Replacements in an antibody Fv against a bacterial universal stress protein

The target is a bacterial universal stress protein: MVCYQDTDVAKATLKLSQKYAKEWHVAIDVVSTFKREEPLAIPEVKRMEDEFHVQIKEQFINSDIPYHAHLLVDIYSSGEQLVKFSEGKDYEFIFIGISKRSKVGKLLFGSTAQYIILNAPFPVITVNGLGR

The starting Fv, with heavy (H:) and light (L:) chains each numbered sequentially, is: VH: QVQLQQSGAELVKPGASVKISCKASGVDFASYDMNWVKQRPGKGLEWIGQINPYNGKTNYNGKFKGKATLTADKSSSTAYMQLSSLSSEDSAVYFCARHYYIFSSGYEFYWGQGTSVTVSS VL: DIQMTQTTSSLSASLGDRVTISCRASQDVEGFVNWYQQKPDGTVKLLIYYADKLYSGVPSRFSGSGSGTDYSLTISNLEQEDIATYFCQQLLSLPYTFGGGTKLEIK

Every structure and binding outcome here is a computed prediction, with no experimental measurement behind it.

Q: If the starting design, the first incumbent, acquires H:Y101Q, which way does predicted binding move?

A: Probably nowhere. In CDR-H3, the tyrosine lies against target I42, V45 and K46. Glutamine keeps only I42, and H:Y107 loses its own contact with that residue. The ring's wider reach seems dispensable. The incumbent stays.

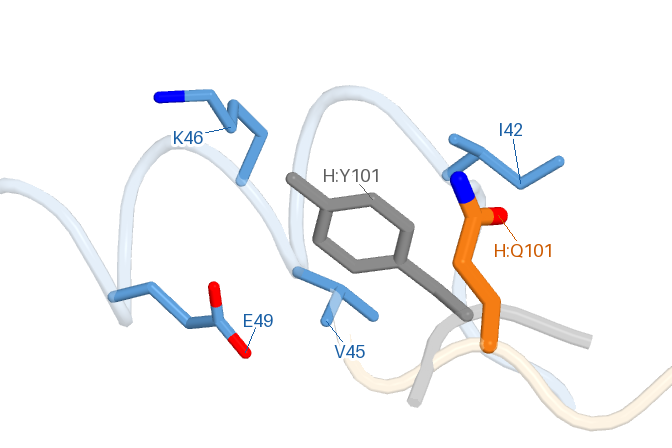
H:Y101Q near target I42, V45, K46 and E49, with the old side chain gray, the new one orange and the target's residues blue. Dashes in these pictures mark polar contacts in a single prediction; the text goes by what most predictions agree on, which may be fewer bonds.

Q: Is predicted binding impaired by H:Y32G?

A: No, it is preserved. This CDR-H1 tyrosine only grazes target R36, P39 and D74, and glycine just brushes P39. A ring so loosely engaged presumably contributes little. The replacement is not kept.

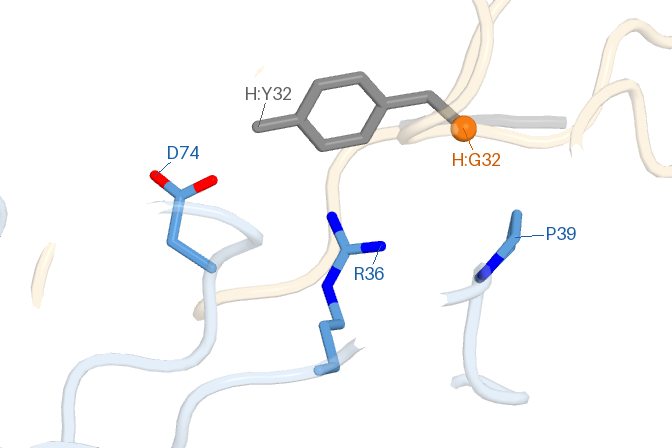
H:Y32G near target R36, P39 and D74.

Q: Should the H:F109V variant be expected to bind worse than the incumbent?

A: No, it should bind better. Neither side chain at this CDR-H3 position holds a lasting contact with the target. Elsewhere, H:N55 gains a hydrogen bond to the backbone of target E37. H:F103 leaves target L72, meets K46 and bonds to E49 through its own backbone, while H:Y107 releases target I42. The smaller valine may let the loops settle differently. This variant becomes the incumbent.

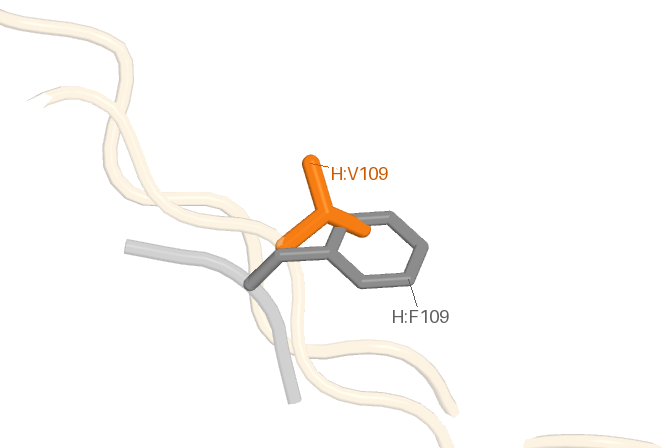
H:F109V, with no target residue close enough to be drawn.

Q: Is the H:N52L variant a stronger predicted binder than the incumbent?

A: Yes, stronger. In CDR-H2, asparagine bonds to the backbone of target E37 and touches P39. Leucine gives up that bond but nestles against target E37, E38, P39 and I75. H:S31 trades a hydrogen bond to target D74 for contact with I75, and H:F103 loses its bond to target E49. Covering proline and isoleucine with a nonpolar side chain appears to outweigh the lost bonds. H:N52L is carried forward.

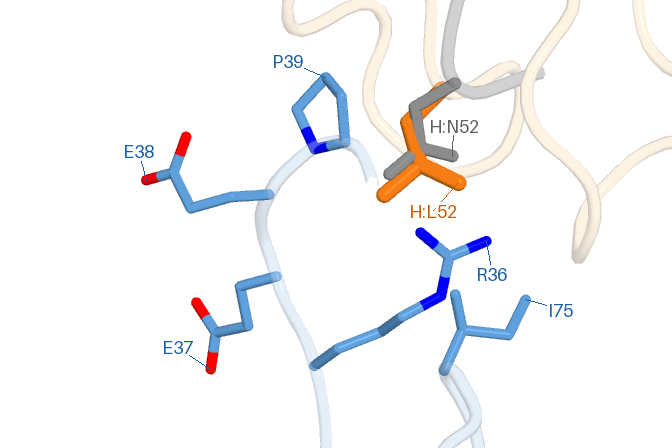
H:N52L among target R36, E37, E38, P39 and I75.

Q: In the model, does H:Y107N tighten or loosen the complex?

A: Neither. The CDR-H3 tyrosine, back against target I42 in the current incumbent, gives way to an asparagine with no persistent contact. H:Y100 gains a hydrogen bond to the backbone of target V73, which may offset the loss. Tyrosine stays.

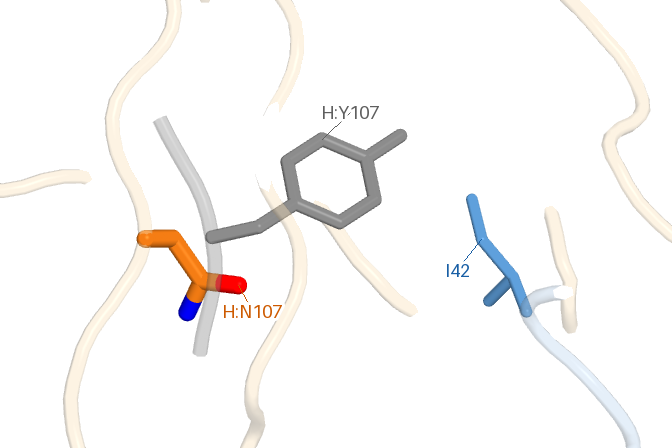
H:Y107N near target I42.

Q: Supposing the incumbent acquires H:D28W, where does predicted binding go?

A: Downward, most likely. The CDR-H1 aspartate rests against target Y76 and hydrogen-bonds to it. Tryptophan abandons Y76 and leans on target K84 instead, while H:S31 regains its bond to target D74. A small, negative hydrogen-bond acceptor probably suits a site beside tyrosine and lysine better than a bulky ring does. The replacement is dropped.

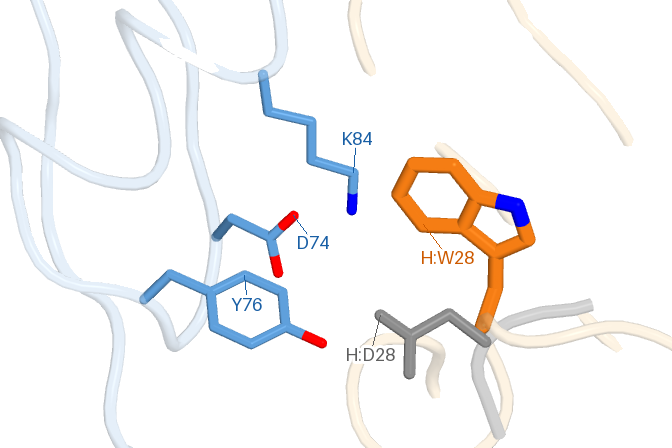
H:D28W near target D74, Y76 and K84.

Q: Does H:Y101F impair predicted binding?

A: No, binding holds. By now H:Y101 sits against target L40, and phenylalanine does likewise, so the hydroxyl seems unnecessary. H:D28 gains a salt bridge to target K84 without a clear overall benefit. The incumbent stands.

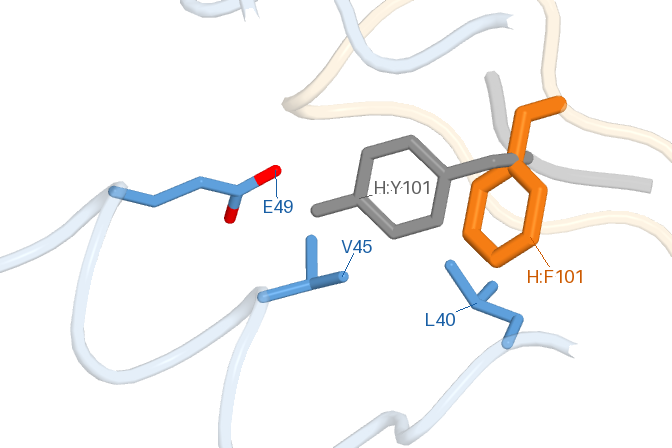
H:Y101F near target L40, V45 and E49.

Q: Is the H:Y101L variant expected to bind worse than the incumbent?

A: No, about the same. Leucine exchanges the tyrosine's contact with target L40 for one with I42, and H:F103 picks up target E49. Since glutamine, phenylalanine and leucine are all tolerated, this position appears to need neither a ring nor a polar group. The replacement is set aside.

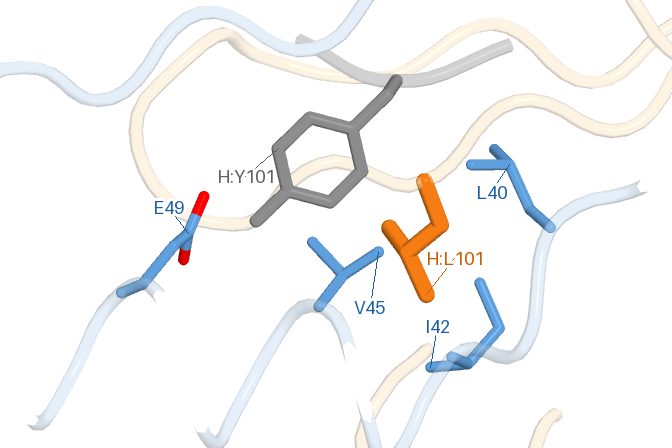
H:Y101L near target L40, I42, V45 and E49.

Q: Do H:S105V and L:L92D together make a stronger predicted binder?

A: No, an equivalent one. Neither serine nor valine at the CDR-H3 site engages the target consistently. In CDR-L3, leucine rests on target P43, which aspartate only skims. H:L52 also loses target E37, and H:Y101 loses target L40. These contacts may be peripheral, though the pair could hide opposing effects. Neither replacement is kept.

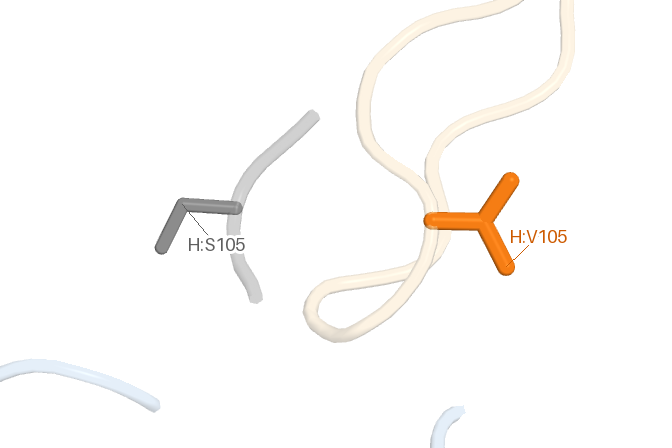
H:S105V, with the old binder laid onto the new pose and no target residue close enough to be drawn.

Q: Does H:S104N tighten or loosen the modelled complex?

A: Neither. The CDR-H3 serine makes only glancing contact with target E49 and H70. The longer asparagine reaches target H53, hydrogen-bonding to it and to the backbone of A69. New polar bonds may merely repay the cost of displacing water. Serine remains.

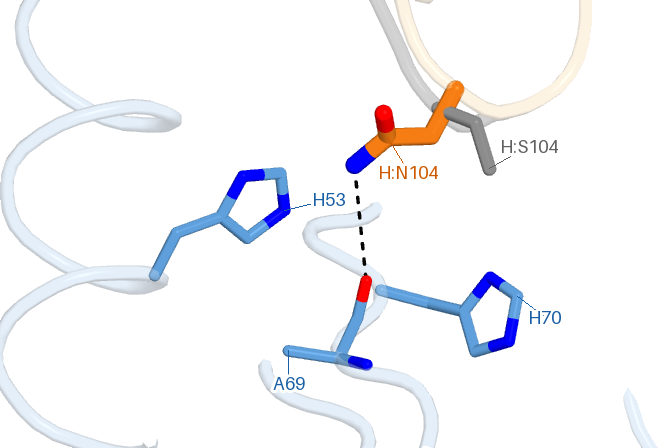
H:S104N near target H53, A69 and H70.

Q: If the incumbent takes on H:D33Y and H:K57W, which way does predicted binding move?

A: Sharply downward. In CDR-H1, H:D33 forms a salt bridge with target R36, touches P39 and bonds to the backbone of L40. In CDR-H2, H:K57 lies along target E38 and pairs with its charge. With both replaced, the model cannot place the Fv reliably. Exchanging complementary charges for large rings is a plausible cause, but this step cannot apportion the blame. Both are discarded.

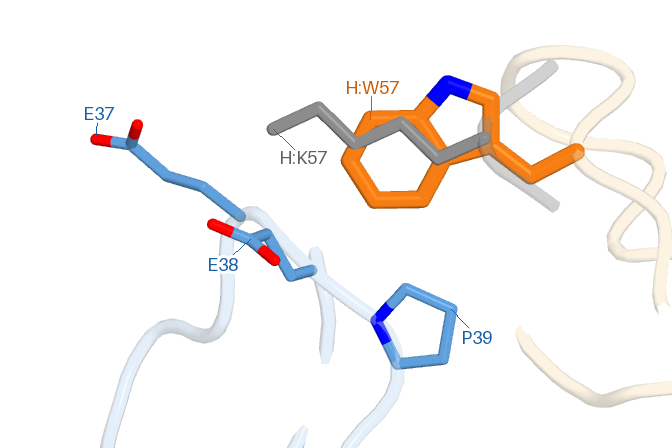
H:K57W near target E37, E38 and P39.

Q: Is predicted binding impaired by H:D33F with L:Y50Q?

A: Yes, severely. Phenylalanine cannot reproduce the aspartate's bonds to target R36 and L40, and glutamine removes a CDR-L2 ring that lies against target K46. Again no trustworthy arrangement emerges, so the new contacts are unknown. Suspicion falls on losing H:D33, common to this step and the previous one, although it is never replaced alone. The incumbent stays.

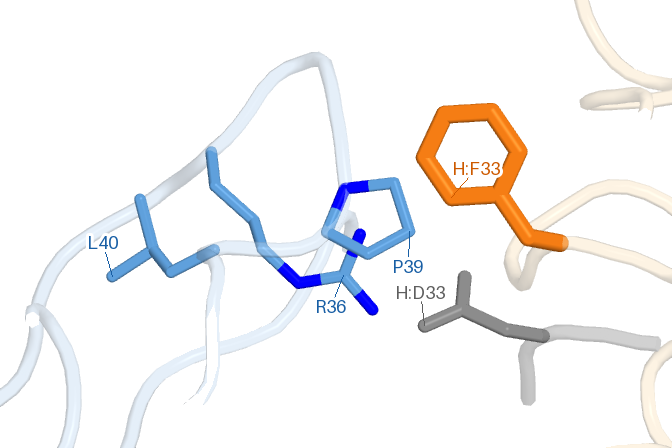
H:D33F near target R36, P39 and L40.

Q: Should a variant carrying H:T58S and L:Y96Q be expected to bind worse than the incumbent?

A: No, about equally well. In CDR-H2, threonine has no regular contact, and serine just brushes target P39. In CDR-L3, tyrosine grazes target L40 and A41, while glutamine falls away. H:F103 gains target E49. Both sites seem marginal, and neither replacement is kept.

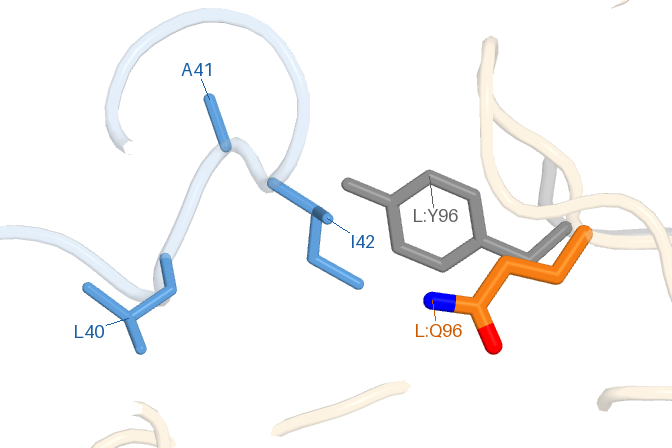
L:Y96Q near target L40, A41 and I42.

Q: Is the variant with H:Y32M and H:H99L a stronger predicted binder?

A: Yes, stronger. Where tyrosine only skims target R36, methionine settles against L40. At H:99 in CDR-H3, neither side chain maintains target contact. H:Y100 gains target L40 and I42, and H:K57 gains target P39, while H:L52 loses target E37 and H:Y101 loses target L40.

Glycine at H:32 made no difference earlier, so removing the ring is probably not enough. Better nonpolar coverage of target L40 may explain the gain, but neither replacement can be credited alone. Both enter the incumbent.

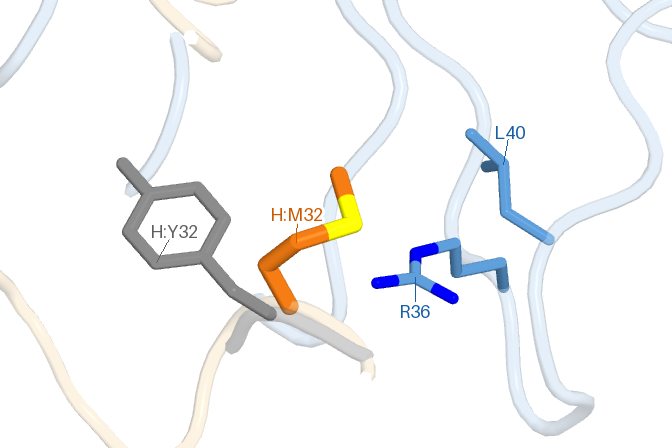
H:Y32M near target R36 and L40.

Q: In the model, does L:F32R tighten or loosen the complex?

A: It loosens it greatly. The CDR-L1 phenylalanine covers target I42, P43 and K46, whereas arginine retains only K46. H:Y107 also switches a hydrogen bond from target D74 to R36. Uncovering a hydrophobic patch and putting a positive charge beside lysine probably both hurt. Phenylalanine stays.

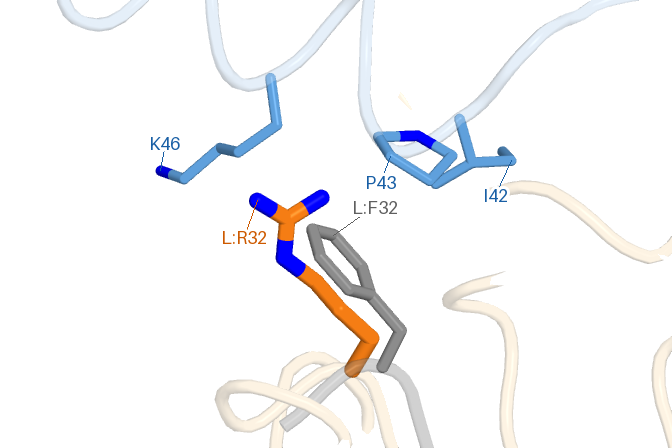
L:F32R near target I42, P43 and K46.

Q: Were the incumbent to acquire L:L92H, where would predicted binding go?

A: Most likely it stays flat. Histidine, like aspartate earlier, only brushes target P43, where leucine makes fuller contact. This CDR-L3 contact appears to matter little. The incumbent is unchanged.

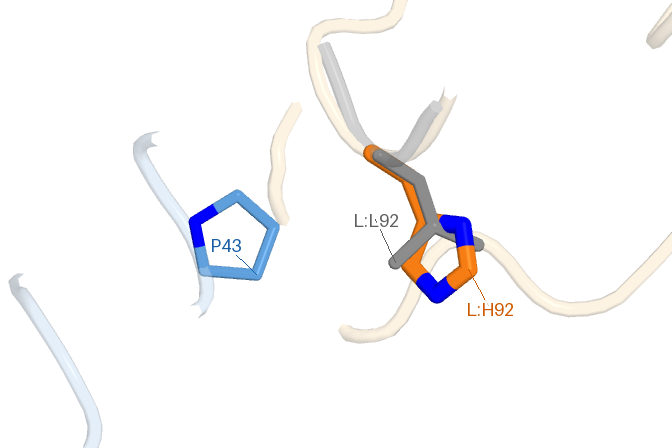
L:L92H near target P43.

The best design carries H:Y32M, H:N52L, H:H99L and H:F109V, and is predicted to bind far better than the start, with a confidently modelled interface: VH: QVQLQQSGAELVKPGASVKISCKASGVDFASMDMNWVKQRPGKGLEWIGQILPYNGKTNYNGKFKGKATLTADKSSSTAYMQLSSLSSEDSAVYFCARLYYIFSSGYEVYWGQGTSVTVSS VL: DIQMTQTTSSLSASLGDRVTISCRASQDVEGFVNWYQQKPDGTVKLLIYYADKLYSGVPSRFSGSGSGTDYSLTISNLEQEDIATYFCQQLLSLPYTFGGGTKLEIK

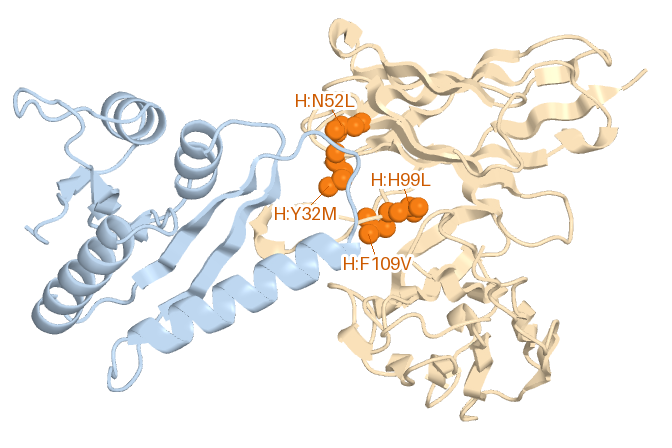
The whole final complex, with the target pale blue, the binder pale orange and side chains that differ from the start as orange spheres.

The predictions favor a binder that grips the target's R36 to A41 loop, the following helix and the I75–Y76 region. Nonpolar side chains suit the core: leucine at H:52 against target P39 and I75, and phenylalanine at L:32 over target I42, P43 and K46. Methionine at H:32 on target L40 is favored together with leucine at H:99. Valine at H:109 seems to help indirectly.

Around that core, the predictions favor keeping complementary charges: H:D28 beside target Y76 and K84 and, on evidence from paired replacements only, H:D33 facing target R36 and H:K57 facing target E38. They argue against tryptophan at H:28, arginine at L:32 and probably any ring at H:33. H:101 and L:92 tolerate varied side chains, and extra hydrogen bonds from H:104 bring no predicted gain.